# Fitting a minibinder to a sesame S-protein homolog

How can a small protein cover exposed aromatic rings while also satisfying the charged loops and backbone hydrogen-bonding groups beside them? This is the problem posed by a site on an S-protein homolog from Sesamum. The 72-residue minibinder considered here meets it with three helices, their connecting loops and a strand that pairs with a strand of the target.

Target sequence: MSPPKFFHTCLPFLLLSVLLQTNPSQQLDCVFTPQFTVRVTNNLPLYTGPLRLHCASKDDDLGFHSISLFGEFKWSFCDRFVGDTLFFCHLWWDARNGTKTKQFDVFKSEWSPRCVSRVCNWAANEDGVYFTGYNPPQQWQKRYNWENEAI

Starting binder sequence: QDEDSGFTEEEYELLMAEAILRRRRNGGRVFAIVRVEADDELSDEEHLQEKLQTPHGKRLVARHPAVARAVQ

Co-folded model of the target and the binder:
Amino acid sequence: MSPPKFFHTCLPFLLLSVLLQTNPSQQLDCVFTPQFTVRVTNNLPLYTGPLRLHCASKDDDLGFHSISLFGEFKWSFCDRFVGDTLFFCHLWWDARNGTKTKQFDVFKSEWSPRCVSRVCNWAANEDGVYFTGYNPPQQWQKRYNWENEAI
Amino acid sequence: QDEDSGFTEEEYELLMAEAILRRRRNGGRVFAIVRVEADDELSDEEHLQEKLQTPHGKRLVARHPAVARAVQ
């Protein structure tokens, strides 16, 4: 009497179902337009709390987020086929002498070539908001000064 | 410093108010987004409530009654 050690045929069926998992709309969405990524990084001083942000477009509200030091928030999207794409953000953080704040555009179709890598990199530094279109990020340029939040 | 065309602070305030209203209506679903990745410490609802207690959040609620109704 020799019982079979394994039912090998059942194991391949379970593995095959994992391999057949395809979601092309989630992975290959930009068939007719360029795909871009916006990344916002917290480069604030070590003594600060988190970078807070709210980003949105005309179509989507990306919600409110609290980004830890050296952390990031990023999203990808297809540039619009019809009309212009616009994403805008409000960034704020608590400095020792009050809350620093800025609202600005993080992406517009009209200047999308500035994101030469198809990644639009923004960073919150103590002295302002910085931008680079290179990925990995390099050659950061300050685009905005912080404003002080009114009480 | 401000180099490119942007909106005024009042215009951004209106855009942000409209974004909050859309989010409340659609249950936080996104339409045109391929992927979102966040390094978060709090949930989305906790972040919203915390923002609403800041001076900026209070001005938003005070100046935009539709937002005030939507975030109750």

All structures and effects on binding are computed predictions, not measurements. Each variant is compared with the parent sequence, meaning the best design so far, and its mutations are carried forward only if it ranks higher. Mutations are always in the binder, and target residues are identified as such.

## The helices and the approach to the strand

Q: What happens when Y12H in helix 1 is combined with V36A in the strand?

A: The variant ranks about level with the parent sequence. Tyr12 lies against target Phe88, Gln103 and Phe104 and hydrogen-bonds to the side chain and backbone of target Asp105, while Val36 touches target Phe73. Both replacements are smaller, but the variant cannot be placed reliably on the target, so contacts do not explain the tie.

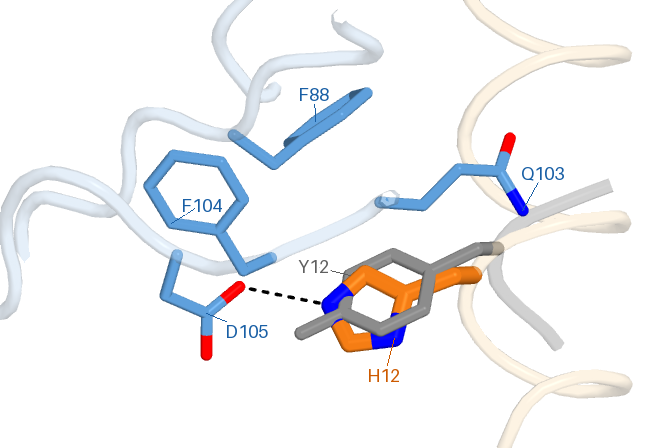
Y12H beside target Phe88, Gln103, Phe104 and Asp105, with the old side chain gray, the new one orange and target residues blue. Here and below, any dashes link polar atoms that lie close in one sampled model; the text counts only contacts that most of the models share.

Q: How does R59I in helix 3 fare?

A: It is predicted to impair binding. Arg59 forms a salt bridge with target Glu149 and a hydrogen bond to the backbone of target Ala150. An isoleucine side chain can do neither, which is a plausible cause, although the variant's pose is uncertain.

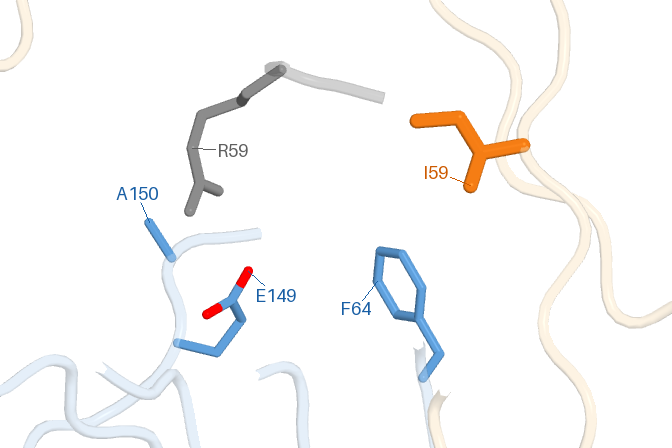
R59I, laid onto the parent's pose, with target Phe64, Glu149 and Ala150.

Q: What does I33N do in the loop before the strand?

A: Predicted affinity rises, and I33N enters the parent sequence. Ile33 rests against target Asp60, Leu62, Trp75 and Phe87, whereas Asn33 only grazes target Leu28, Asp60, Ser76, Phe77 and Cys78. The backbone hydrogen bonds from binder Ala32 to target Asp60 and from binder Val34 to target Ser76 also disappear. These sparser contacts do not account for the gain.

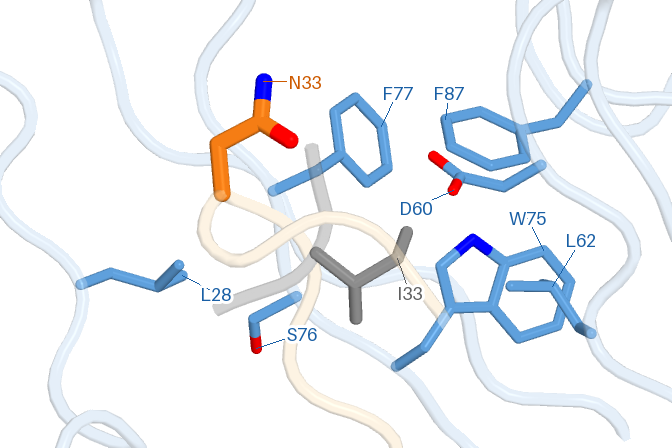
I33N with target Leu28, Asp60, Leu62, Trp75, Ser76, Phe77 and Phe87.

## Helix 1 and the N-terminal loop

Q: What is the effect of L15F in helix 1?

A: The mutation is predicted to be very damaging. Leu15 sits against target Phe88, and no dependable pose emerges with phenylalanine. A rigid ring may fit poorly where a more adaptable chain can lie.

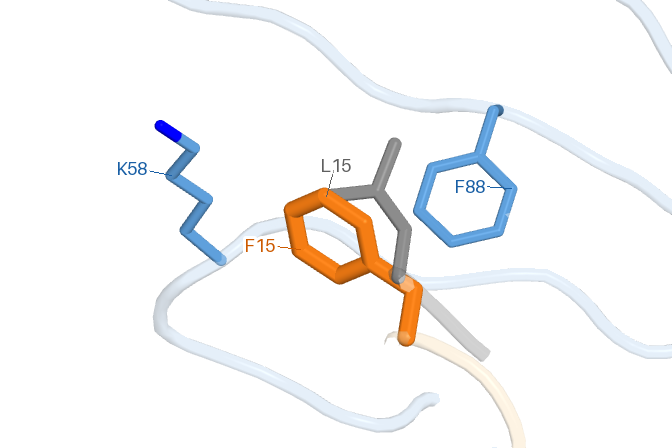
L15F with target Lys58 and Phe88.

Q: Does E3A, near the N-terminus, change the ranking?

A: The ranking hardly moves. In the current parent, Glu3 touches target Tyr144, while Ala3 has no persistent partner. That peripheral contact appears to contribute little.

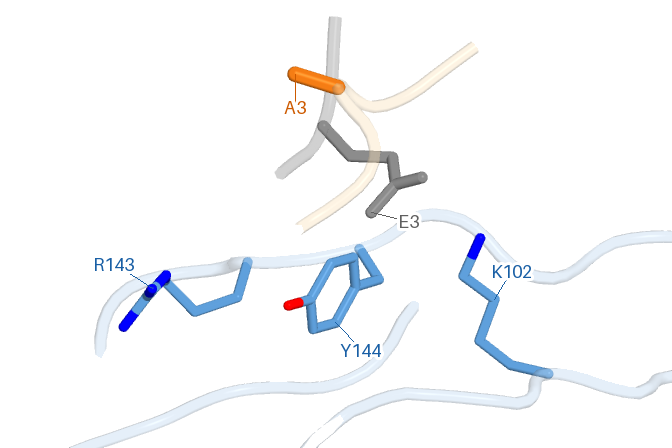
E3A with target Lys102, Arg143 and Tyr144.

Q: What follows from R23H in helix 1?

A: This variant ranks lower. Arg23 hydrogen-bonds to the backbone of target Asp61 and lies along target Asp61 and Gly63. His23 keeps the Asp61 interactions but no longer reaches Gly63, suggesting that arginine's length matters. A backbone hydrogen bond gained between binder Asp39 and target Glu72 does not make up the difference.

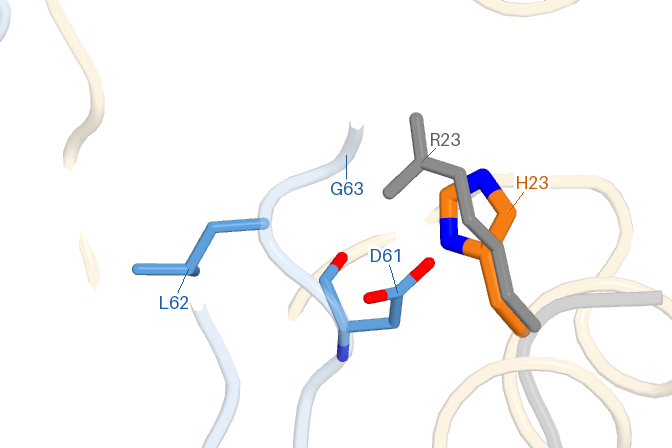
R23H with target Asp61, Leu62 and Gly63.

Q: How does Q1H, at the start of the chain, compare?

A: Predicted affinity is essentially unchanged. Gln1 has no lasting contact, and His1 merely brushes target Lys142 and Arg143, as might be expected of a loose terminus.

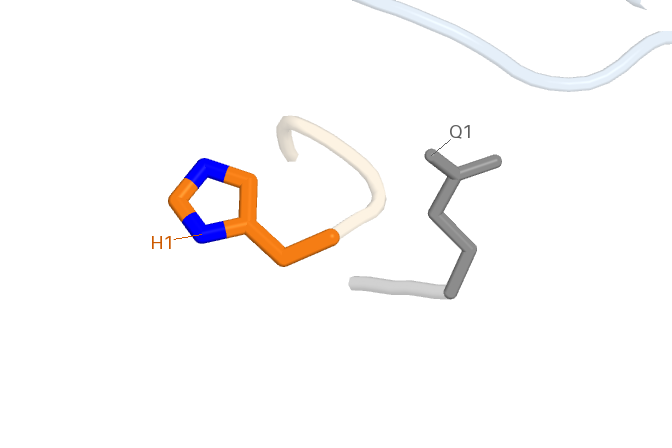
Q1H, with the old binder laid onto the new pose and no target residue near enough to draw.

## The helices over the target's sheet

Q: What happens with H47V in helix 2?

A: The variant ranks far higher and becomes the parent sequence. His47 contacts target Phe64 and His65, and Val47 adds target Arg52, Ser66 and Trp92. Binder Asp39 also gains packing against target Gly71 and hydrogen bonds to the backbone of target Glu72. A compact side chain may let the helix and the preceding loop settle more closely than the imidazole ring allows.

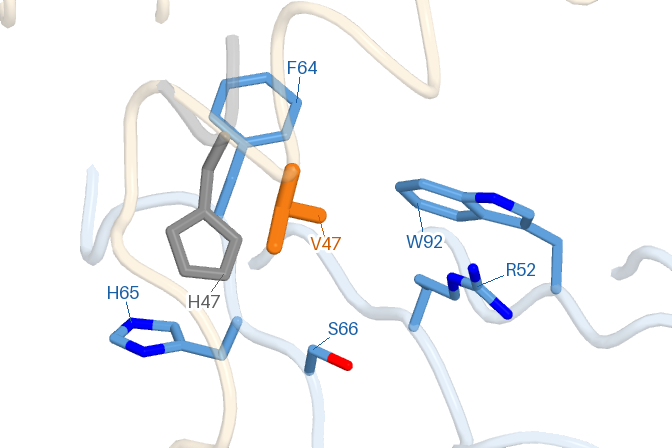
H47V with target Arg52, Phe64, His65, Ser66 and Trp92.

Q: What comes of pairing Y12R in helix 1 with D40S in the loop after the strand?

A: Predicted affinity falls sharply. Arg12 still touches target Phe88 and Gln103 and forms a salt bridge with target Asp105, but it loses tyrosine's contact with target Phe104 and its bond to the Asp105 backbone. Ser40 stays against target His65, exchanging the hydrogen bond there for one to the backbone of target Ser66. Binder Phe7 and Arg22 lose packing as well. Either mutation, or both, could be responsible.

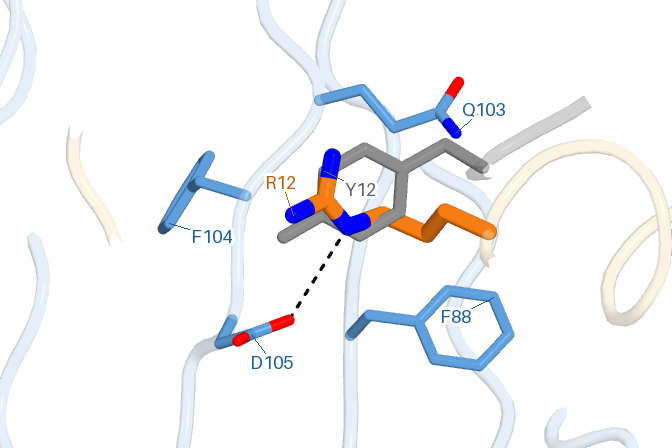
Y12R with target Phe88, Gln103, Phe104 and Asp105.

Q: How does helix 2 respond to V47P?

A: Proline is predicted to impair binding severely. Of valine's contacts, only target Phe64 remains. Elsewhere, binder Ile20 loses target Phe64, and binder Arg22 loses interactions with target Ser57 and Lys58. Proline lacks a backbone NH and restricts the chain's geometry, so it probably distorts the helix and shifts the wider interface.

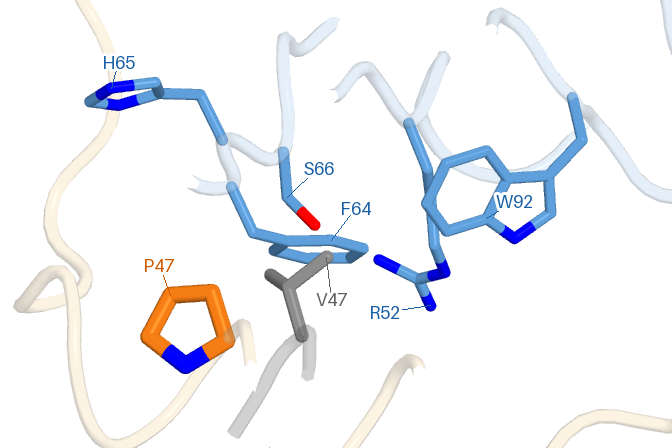
V47P with target Arg52, Phe64, His65, Ser66 and Trp92.

Q: What do E9D and Y12W do together in helix 1?

A: The pair ranks lower. The shorter Asp9 avoids the like-charge approach of Glu9 to target Glu147. Trp12 keeps the packing on target Phe88, Gln103 and Phe104 but makes no hydrogen bonds to target Asp105, and binder Met16 loses touch with target His54 and Phe88. These losses may outweigh new contacts at target Glu149 and Ile151, though the two mutations cannot be judged separately.

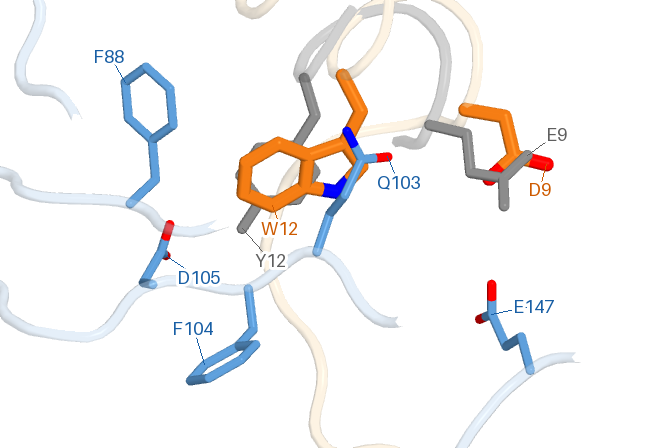
Y12W and E9D with target Phe88, Gln103, Phe104, Asp105 and Glu147.

## Around the target's aromatic residues

Q: What is the result of V34T in the strand?

A: It is predicted to be tolerated, with no clear gain. Threonine has the same branched shape as valine, retains the contact with target Trp75 and adds a hydrogen bond to target Asp60. That bond may only repay the cost of taking the polar groups out of water.

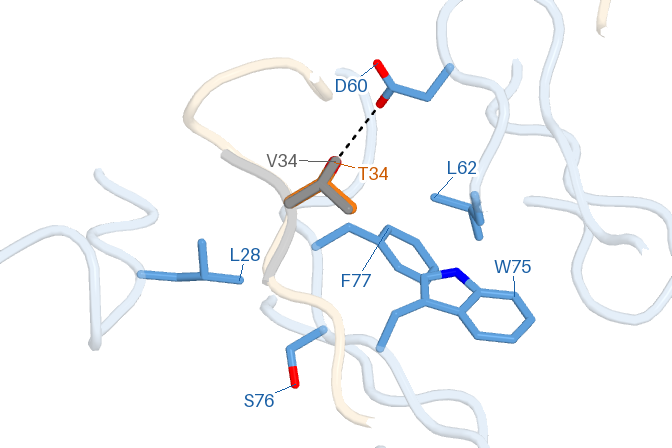
V34T with target Leu28, Asp60, Leu62, Trp75, Ser76 and Phe77.

Q: Where does K51F in helix 2 rank?

A: It ranks higher and is carried forward. Lys51 lies against target Phe64 and Trp92 and hydrogen-bonds to target His90, while Phe51 packs against all of these rings. The aromatic patch probably suits a phenyl group better than a flexible, charged chain. Other shifts, including a salt bridge from binder Glu3 to target Arg143, accompany the change.

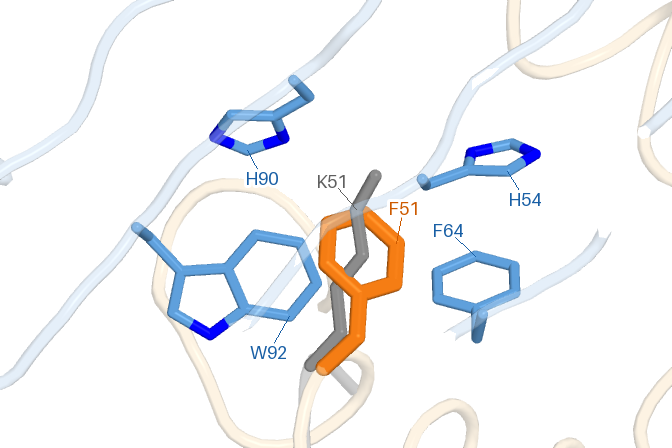
K51F with target His54, Phe64, His90 and Trp92.

Q: What does L15R do in helix 1?

A: Predicted affinity stays about the same. Arg15 rests on target Phe88 as leucine does, although a few contacts elsewhere lapse. Set beside L15F in an earlier parent, this suggests that the position accepts a flexible aliphatic stem, even with a charged tip, more readily than a ring.

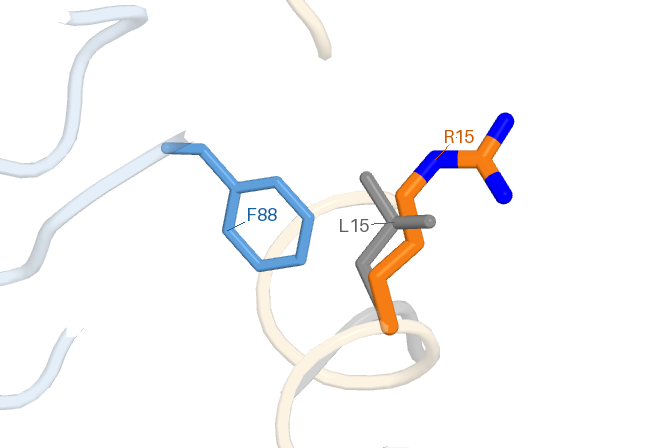
L15R with target Phe88.

Q: How does V36I in the strand fare alongside T54E in the loop before helix 3?

A: The variant ties with the parent sequence. Ile36 keeps valine's contact with target Phe73 and trades target Trp75 for Leu62. Thr54 only skims target Trp92 and Glu149, whereas Glu54 brings its negative charge near target Asp94. Both mutations may be neutral, or their effects may cancel.

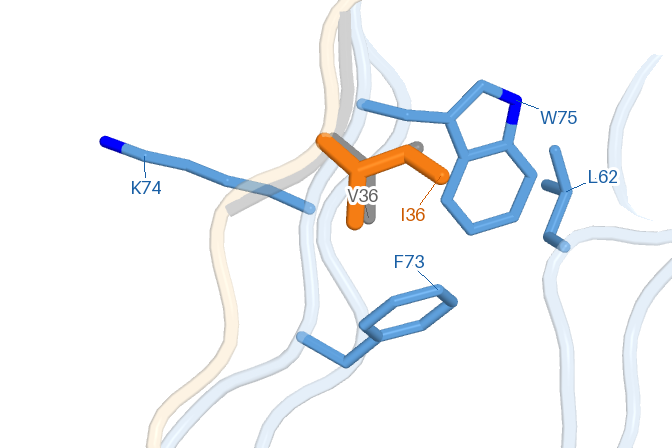
V36I with target Leu62, Phe73, Lys74 and Trp75.

## The target's acidic loop and nearby strands

Q: What happens when Q1Y at the terminus accompanies F31H in the loop before the strand?

A: The combination is predicted to be neutral. Tyr1 makes glancing contact with target Arg143, Tyr144 and Asn145, where Gln1 has no steady partner. His31 preserves phenylalanine's packing on target Asp59 and Asp60 and its backbone hydrogen bond to the latter, adding a side-chain bond there too. Binder Glu3 loses its salt bridge, and the exchanges bring no net benefit.

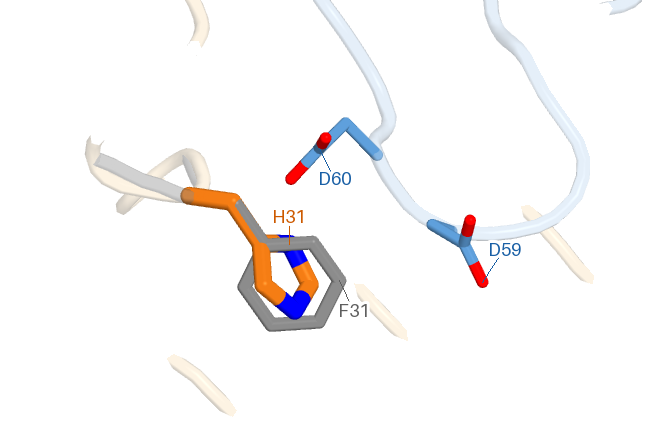
F31H with target Asp59 and Asp60.

Q: What is the effect of V47S in helix 2?

A: Serine ranks about level with valine. It retains target Phe64 and His65, gives up target Arg52 and Trp92, and hydrogen-bonds to target Ser66. Taken with histidine and proline, this suggests that position 47 needs small size and an ordinary backbone more than hydrophobicity.

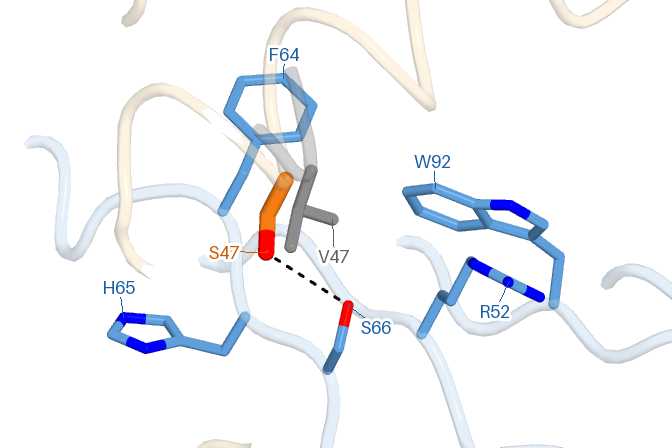
V47S with target Arg52, Phe64, His65, Ser66 and Trp92.

Q: How does the strand take R35W?

A: The mutation is predicted to be tolerated, leaving the rank much the same. Trp35 loses arginine's hydrogen bond to the backbone of target Gln26 but still touches that residue. Its main-chain pairing with target Ser76 survives, and this may matter more than the side chain.

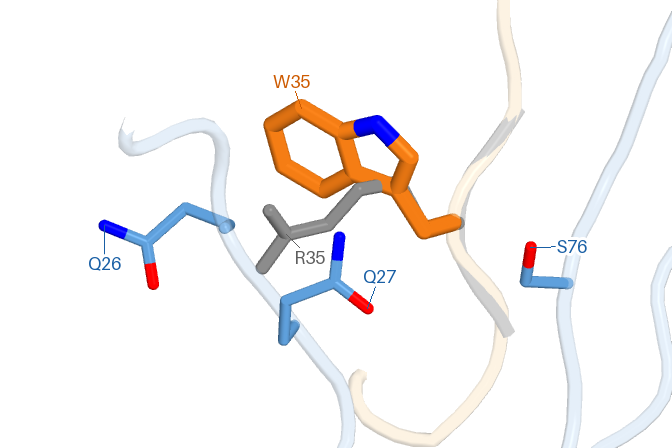
R35W with target Gln26, Gln27 and Ser76.

Q: What results from M16F in helix 1 together with F31S in the loop before the strand?

A: The pair is predicted to improve binding, and both mutations are kept. Phe16 retains methionine's contacts with target His54, Phe88 and His90 and extends to target Cys89 and Gln103. Ser31 gives up packing on target Asp59 and Asp60 but keeps the backbone hydrogen bond to Asp60 and adds one through its hydroxyl. Binder Asp2 also gains a salt bridge with target Lys102, while nearing the like charge of target Glu147. Fuller aromatic packing and a polar partner for the acidic loop are both plausible causes, but neither mutation is tested alone.

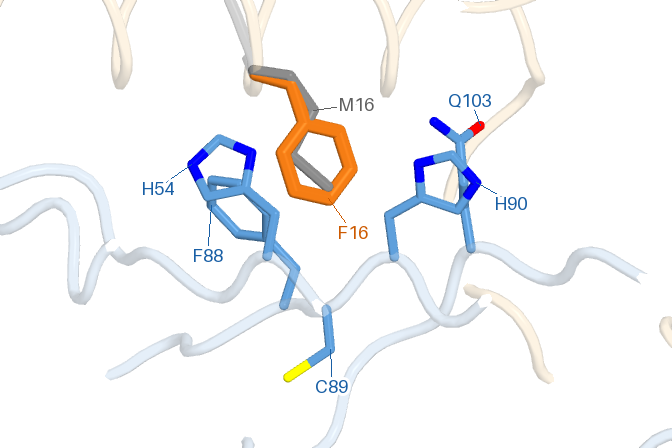
M16F with target His54, Phe88, Cys89, His90 and Gln103.

## The whole interface

The best design carries M16F, F31S, I33N, H47V and K51F. It ranks far higher than the starting sequence, and its interface is modelled with confidence.

Final binder sequence: QDEDSGFTEEEYELLFAEAILRRRRNGGRVSANVRVEADDELSDEEVLQEFLQTPHGKRLVARHPAVARAVQ

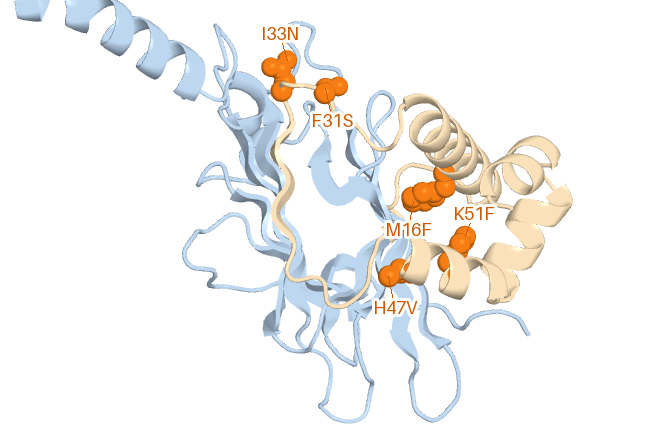
The final complex, with the target pale blue, the binder pale orange and side chains that differ from the start as orange spheres.

The predictions favor a binder that covers the target's aromatic surface with side chains of suitable size. In helix 2, that means a compact valine or serine at position 47, beside target Phe64 and His65, and phenylalanine at 51, against target Phe64 and Trp92. In helix 1, the favored design sets Tyr12, Leu15 and Phe16 around target Phe88, although Phe16 is supported only together with Ser31. Tyr12 combines packing with hydrogen bonds to target Asp105. Its replacements all come with a second mutation, and the histidine variant ties, so tyrosine is a reasonable choice without being shown to be essential.

Around these patches, the predictions favor arginine at binder position 23 for target Asp61 and Gly63, arginine at 59 for target Glu149, and asparagine over isoleucine at 33. Binder positions 35, 37 and 39 pair through their backbones with target Ser76, Lys74 and Glu72, while the side chains tried at 34 to 36 and at the N-terminus make little difference. The substitutions to avoid are proline or histidine at 47, phenylalanine at 15, histidine at 23 and isoleucine at 59.